The target is a type II toxin-antitoxin system death-on-curing family toxin from Gammaproteobacteria.

Target sequence: MGNQDGLNDVFLIAAKYAMAIGTAHAFSDANKRTGLAVCLEYLSLNDFEIERDNEKLADAMVDLVLGELPEEWFADILYALWLEEQKTS

Starting minibinder sequence: SREEEERRALEGFLASLGVTLAVLLHIGKGHPEAQRQIIALAERKAEIAKDPKVDKDAVSDAFVREAFAILREAKRQ

Folding the sequences together gives this model.
């Protein structure tokens, strides 16, 4: 069995951290901000730098926390954004 | 009331901080000195956040930034 899912594992793990923190039993939008920050810093730690100030990502984070976007789809968004940033360097 | 809102804000911050700390310790698995530093950092941030006039979003931002600086340094070893 091939093991080519390591890259997908990193982005999915980052999405799971975003979700876990974003839905903590706190009553403020700060949870979303913190969850996204940890998600992006975890990706950066693993050599996948994505710019924080991305409106599409901010909108996706809202949908993720509301349960309207699956974690797997959020991970796909993260990966697509990283790929776009590779085209500019 | 204002006192109830301040209590709820602190409770929400501390709950979020606890989950965030757990995630950071998981990321820091294999680096016990870094984990100890992040725990101490979280305790300091929790103490700072007790002041209702403190900007808790700024405290959270600083915690994440400083925690990942610790993690990044640990991985450079």
């Amino acid at each position: 069995m091939g093991n080519q899912d390591g890259l997908n594992d990193v982005f999915l793990i980052a999405a799971k951290y975003a979700m876990a923190i974003g839905t903590a039993h706190a009553f403020s939008d700060a949870n979303k901000r913190t969850g996204l920050a940890v998600c992006l810093e975890y990706l950066s730690l693993n050599d996948f730098e994505i710019e924080r100030d991305n409106e599409k990502l901010a909108d996706a984070m809202v949908d993720l926390v509301l349960g309207e976007l699956p974690e797997e789809w959020f991970a796909d968004i993260l990966y697509a954004l990283w790929l776009e940033e590779q085209k500019t360097s | 009331s204002r006192e109830e809102e301040e209590r709820r804000a602190l409770e929400g911050f501390l709950a979020s901080l606890g989950v965030t700390l757990a995630v950071l310790l998981h990321i820091g698995k294999g680096h016990p000195e870094a984990q100890r530093q992040i725990i101490a950092l979280a305790e300091r941030k929790a103490e700072i956040a007790k002041d209702p006039k403190v900007d808790k979003d700024a405290v959270s931002d600083a915690f994440v930034r400083e925690a990942f600086a610790i993690l990044r340094e640990a991985k450079r070893q």

All structures and outcomes described here are computed predictions that have not been verified by measurement.

## Mutant 1

Carrying His26→Gln/Phe68→Tyr, the binder is predicted to bind the target far less readily. In the starting design, which remains the baseline, His26 hydrogen-bonds to target Tyr17, and Phe68 lies against target Val38, Glu41, Tyr42 and Leu45. The mutant cannot be placed reliably. The added hydroxyl may suit this largely nonpolar patch poorly, but either mutation could be responsible.

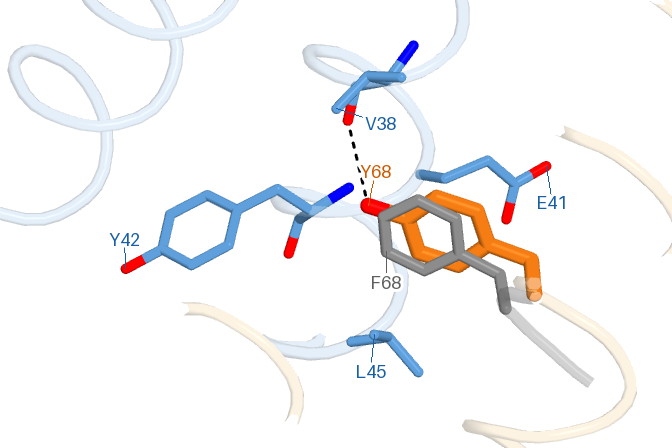
Phe68→Tyr, with the old side chain in gray, the new one in orange, and target Val38, Glu41, Tyr42 and Leu45 in blue. The close-ups each come from a single predicted structure, whose polar contacts are dashed; the text counts only contacts that most of the models share.

## Mutant 2

Following Ser16→Leu/Ser60→Met, the binder is expected to bind more strongly. The serines hydrogen-bond to target Asn31 and Thr34, respectively, whereas Leu16 rests on target Ala30, Asn31 and Thr34, and Met60 on Thr34. Binder Asp57 gains packing and a salt bridge with target Arg33, while binder Val19 loses target Ile21. Nonpolar coverage around Thr34 plausibly outweighs the lost hydrogen bonds. Both mutations enter the baseline.

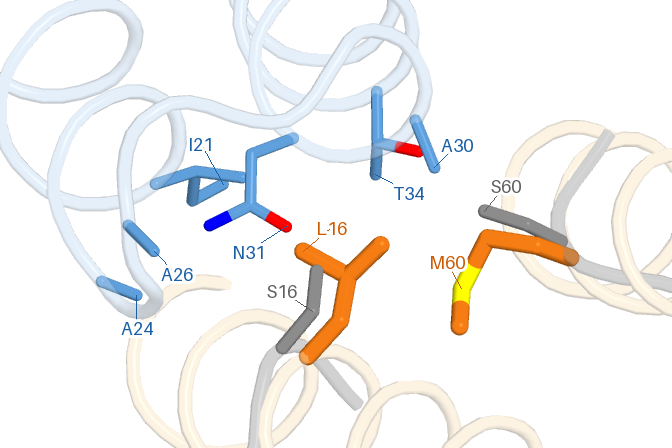
Ser16→Leu/Ser60→Met near target Ala30, Asn31 and Thr34.

## Mutant 3

Thr20→Gln/Met60→Leu greatly weakens predicted affinity. In the baseline, Thr20 sits against target Ile21 and Thr34, and Met60 also meets Thr34. No dependable bound structure emerges for the mutant, so crowding by the longer glutamine is only one possibility.

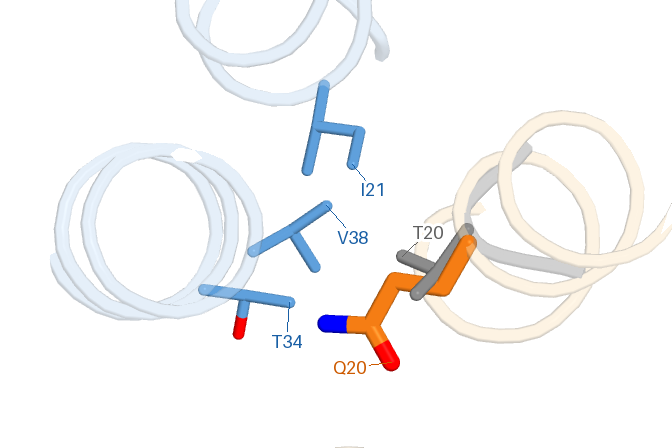
Thr20→Gln, overlaid on the baseline pose, with target Ile21, Thr34 and Val38.

## Mutant 4

Due to Val23→Glu/Arg72→Glu, the modelled interaction is severely undermined. Glu23 keeps valine's contacts with target Tyr17 and Ile21 and adds Ala20, but brings a charge to a hydrophobic surface. Glu72 retains target Leu45 while losing arginine's salt bridge to Glu41 and hydrogen bond to Ser44. Both changes probably carry a cost.

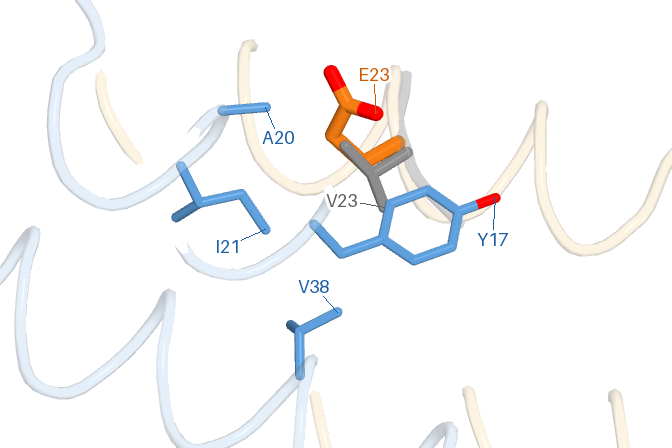
Val23→Glu among target Tyr17, Ala20, Ile21 and Val38.

## Mutant 5

The predicted effect of Leu16→Phe/Val64→Arg is to weaken binding. Phe16 contacts the same residues as leucine. Arg64 still meets target Ala37 and Val38 and gains a salt bridge to Glu41, but approaches the positive target Arg52. Binder Asp61 loses its salt bridge to target Arg33, and binder Thr20 and Asp57 lose packing. Repulsion and a disturbed fit may outweigh the new charge pair.

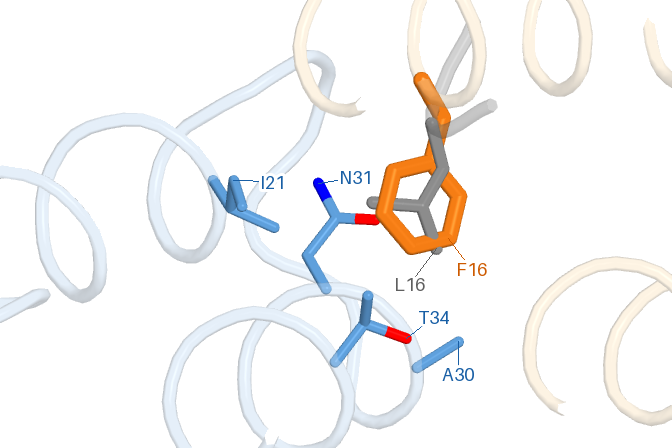
Leu16→Phe beside target Ile21, Ala30, Asn31 and Thr34.

## Mutant 6

With Ala15→Val/Phe68→Ile, the binder is computed to bind much less readily. Ala15 has no steady contact, and Val15 only grazes target Ala24. Ile68 keeps target Glu41 but gives up Val38, Tyr42 and Leu45, suggesting that a shorter, branched side chain cannot span the patch covered by the ring.

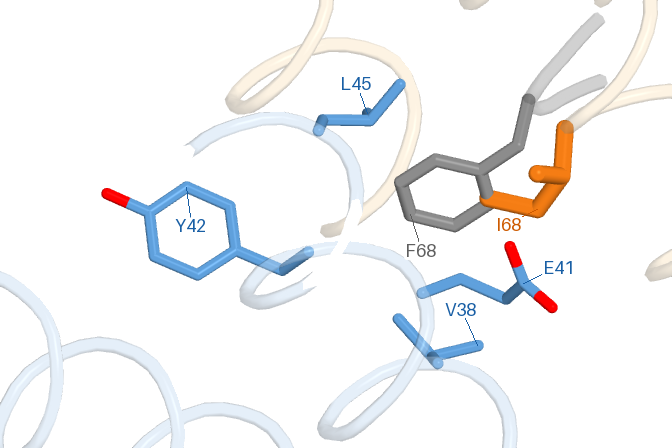
Phe68→Ile with target Val38, Glu41, Tyr42 and Leu45.

## Mutant 7

Following Val19→Arg/Lys75→Leu, predicted binding is about as strong as before. Val19 contacts only target Ala24, whereas Arg19 also reaches Ala20 and Ile21 and hydrogen-bonds to the Ala20 backbone. Leu75, like lysine, rests on target Leu45. The extra contacts bring no evident benefit, and the baseline is unchanged.

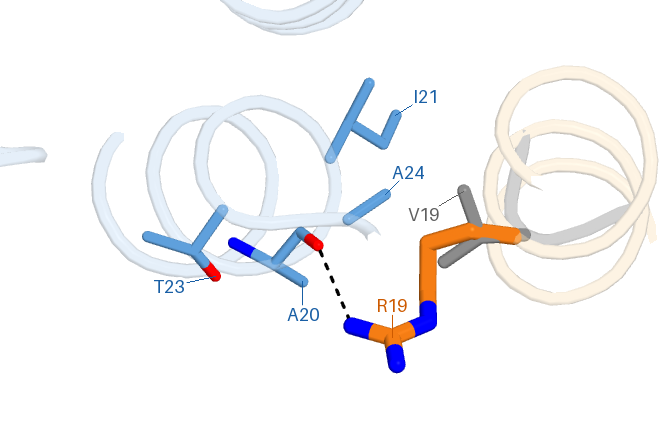
Val19→Arg near target Ala20, Ile21, Thr23 and Ala24.

## Mutant 8

Val23→Glu/Phe68→Tyr sharply lowers computed affinity. The mutations add polarity where the baseline presents nonpolar side chains to target Tyr17 and Ile21 and to the patch around Tyr42. The mutant has no reliable bound arrangement, so the loss cannot be traced to particular contacts.

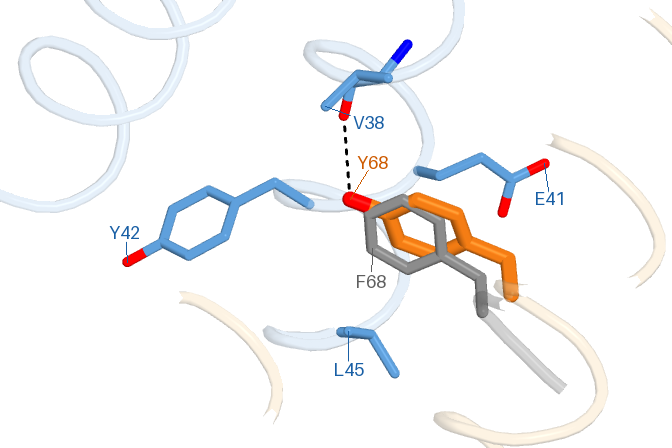
Phe68→Tyr alongside target Val38, Glu41, Tyr42 and Leu45.

## Mutant 9

Owing to Asp61→Lys/Leu71→Glu, the predicted interaction is undermined. Asp61 forms a salt bridge with target Arg33, whereas Lys61 finds no lasting partner. Position 71 only brushes target Leu45 in either form. Packing is also lost between binder Asp57 and target Arg33, and between binder Phe68 and target Leu45. The charge reversal is a likely contributor.

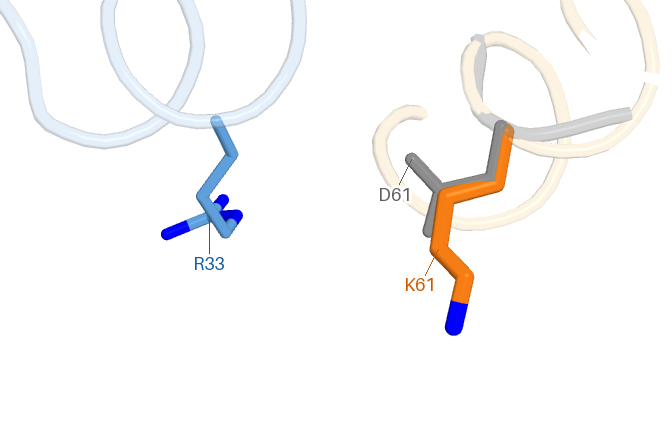
Asp61→Lys and target Arg33.

## Mutant 10

What Val23→Ile/Phe68→Trp does to modelled binding is weaken it greatly. Both mutations enlarge side chains already seated on the target, Val23 on Tyr17 and Ile21 and Phe68 on the patch around Tyr42. Overfilling is plausible, but the mutant's placement is too uncertain to show it.

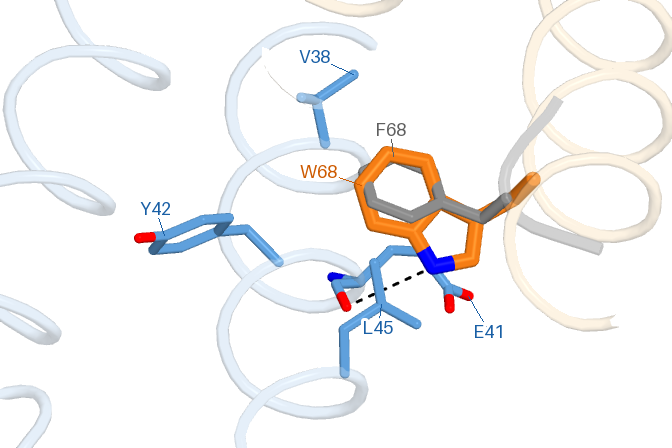
Phe68→Trp with target Val38, Glu41, Tyr42 and Leu45.

## Mutant 11

Bearing Val19→Asn/Arg65→Asp, the binder is expected to bind much as before. Asn19 preserves the contact with target Ala24. Arg65 has no steady partner, while Asp65 forms a salt bridge with target Arg52 but lies near the negative target Glu41. Attraction and repulsion may cancel, and neither mutation is kept.

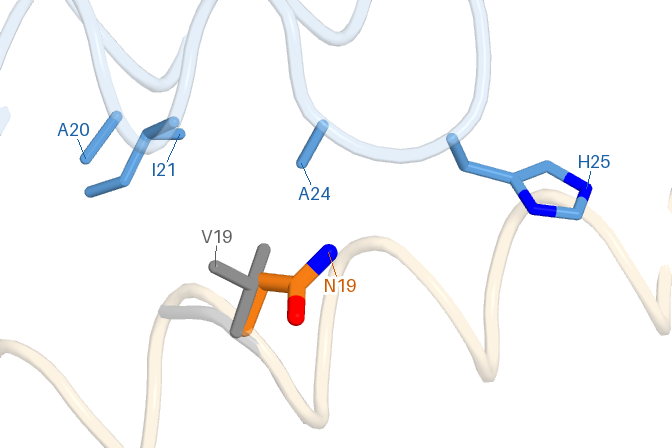
Val19→Asn near target Ala20, Ile21, Ala24 and His25.

## Mutant 12

After Gly12→Glu/Val23→Ala, the binder is predicted to bind about as strongly as the baseline, which stays in place. Position 12 makes no persistent contact before or after. Ala23 still meets target Tyr17 and Ile21, so a smaller nonpolar side chain appears sufficient there.

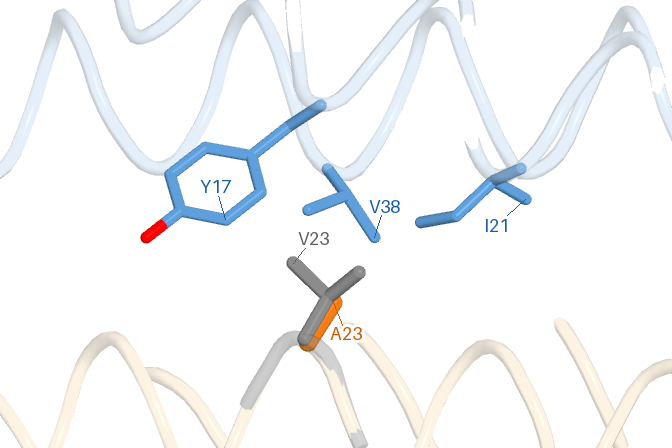
Val23→Ala beside target Tyr17, Ile21 and Val38.

## Mutant 13

Ile27→Phe/Lys75→Val greatly reduces expected affinity. Phe27 keeps isoleucine's contacts with target Tyr17 and Tyr42 and adds Val38, while Val75 scarcely reaches target Leu45, on which lysine rests. The ring may be too bulky, or position 75 may need the reach of lysine or leucine.

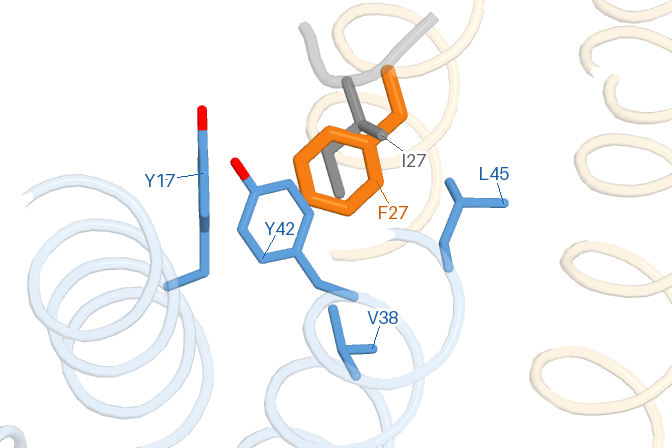
Ile27→Phe among target Tyr17, Val38, Tyr42 and Leu45.

## Mutant 14

Due to Val19→Glu/Arg72→Glu, the computed interaction is weakened. Glu19 maintains the contact with target Ala24. Glu72 keeps target Leu45 but again forfeits the polar links to Glu41 and Ser44. Because position 19 tolerates arginine and asparagine, losing Arg72 is the likelier cause.

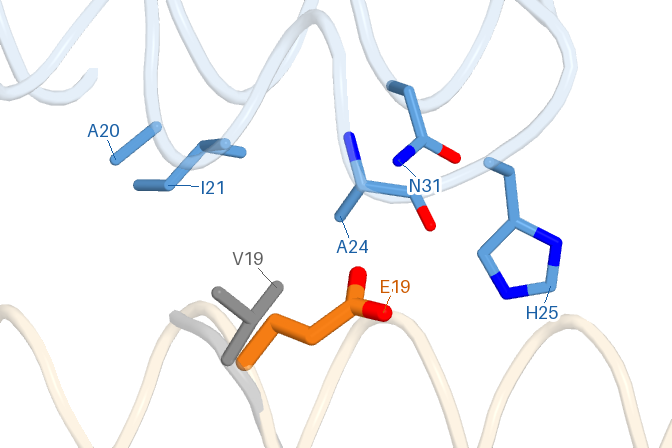
Val19→Glu near target Ala20, Ile21, Ala24 and His25.

## Mutant 15

The predicted effect of Leu16→His/Met60→Leu is a large loss of binding. His16 hydrogen-bonds to target Asn31 but no longer covers Ala30 or Thr34. Leu60 stays on target Thr34, while binder Thr20 loses it and binder Asp57 disengages from target Arg33. As in mutant 2, nonpolar coverage seems more valuable here than a hydrogen bond, although Leu60 may share responsibility.

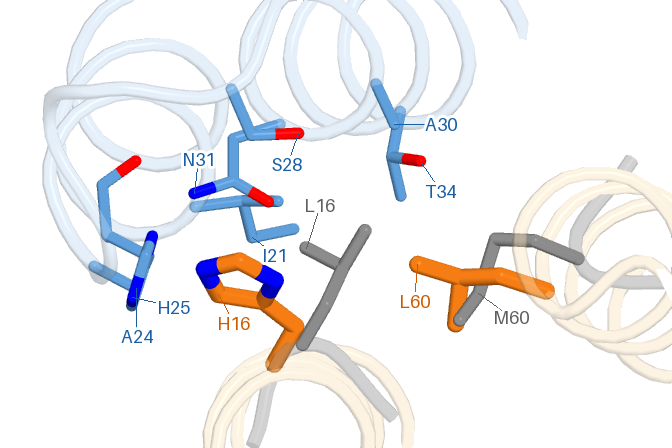
Leu16→His/Met60→Leu near target Ala30, Asn31 and Thr34.

## Mutant 16

With Val19→Ala/His26→Asp, the binder is predicted to bind more readily. His26 only skims target Tyr17 in the current baseline, whereas Asp26 lies against it and forms a hydrogen bond. Ala19 trades valine's packing on target Ala24 for faint contact with Ile21 and Ala24. A carboxylate is a good acceptor for a tyrosine hydroxyl and may explain the gain, though neither mutation is tested alone. Both join the baseline.

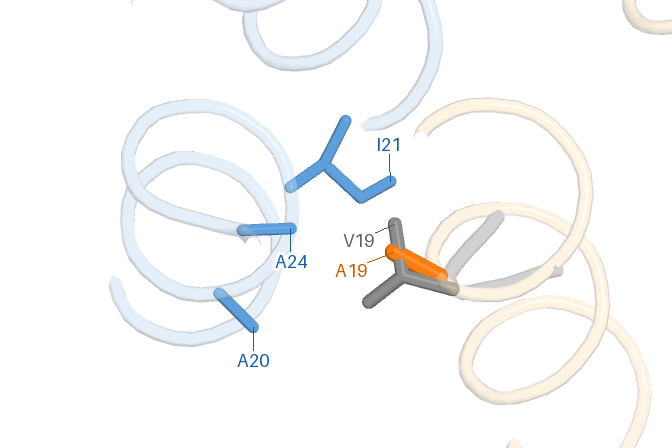
Val19→Ala beside target Ala20, Ile21 and Ala24.

## Mutant 17

Arg2→Lys/Ala9→Glu leaves predicted affinity essentially as it is. Neither position contacts the target steadily before or after, which probably explains the lack of effect. The mutations are not retained.

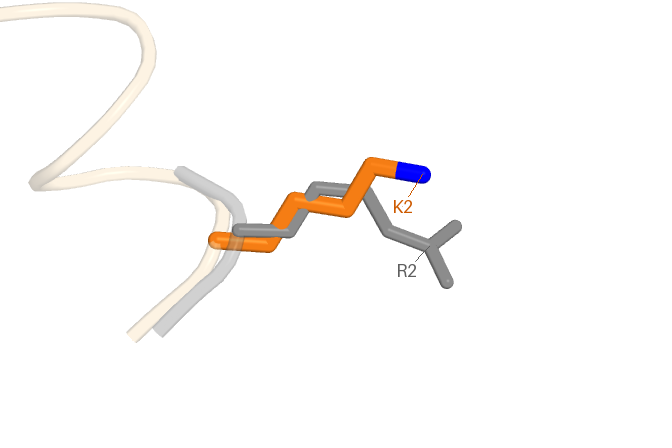
Arg2→Lys, with no target residue near enough to be drawn.

## What the predictions favor

The best design carries Ser16→Leu/Val19→Ala/His26→Asp/Ser60→Met. It has a confidently modelled interface and is predicted to bind far better than the starting design.

Final sequence: SREEEERRALEGFLALLGATLAVLLDIGKGHPEAQRQIIALAERKAEIAKDPKVDKDAVMDAFVREAFAILREAKRQ

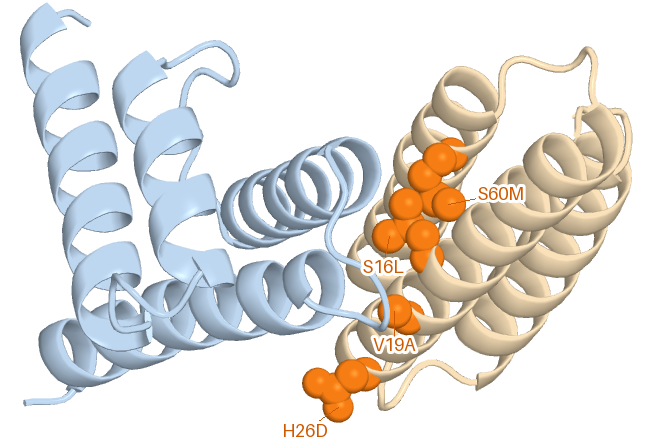
The final complex, with the target in pale blue, the binder in pale orange and the mutated side chains as orange spheres.

The predictions favor a closely fitted, largely nonpolar face on the binder's first and third helices. Binder Leu16, Thr20 and Met60 cover the area around target Thr34. Binder Val23, for which alanine also serves, meets target Tyr17 and Ile21, while binder Ile27, Val64 and Phe68 together cover target Tyr17, Val38 and Tyr42.

Around this core, the favored binder residues are aspartate at 26 for target Tyr17, aspartates at 57 and 61 for target Arg33, arginine at 72 for target Glu41 and Ser44, and a side chain at 75 long enough to reach target Leu45. Binder position 19 accepts varied chemistry.

Because the mutations come in pairs, single-position preferences remain inferences. With that caveat, the predictions disfavor replacing binder Phe68, placing rings at 16 or 27, lengthening Thr20, introducing charge at 23 or 64, and reversing the charge at 61 or 72.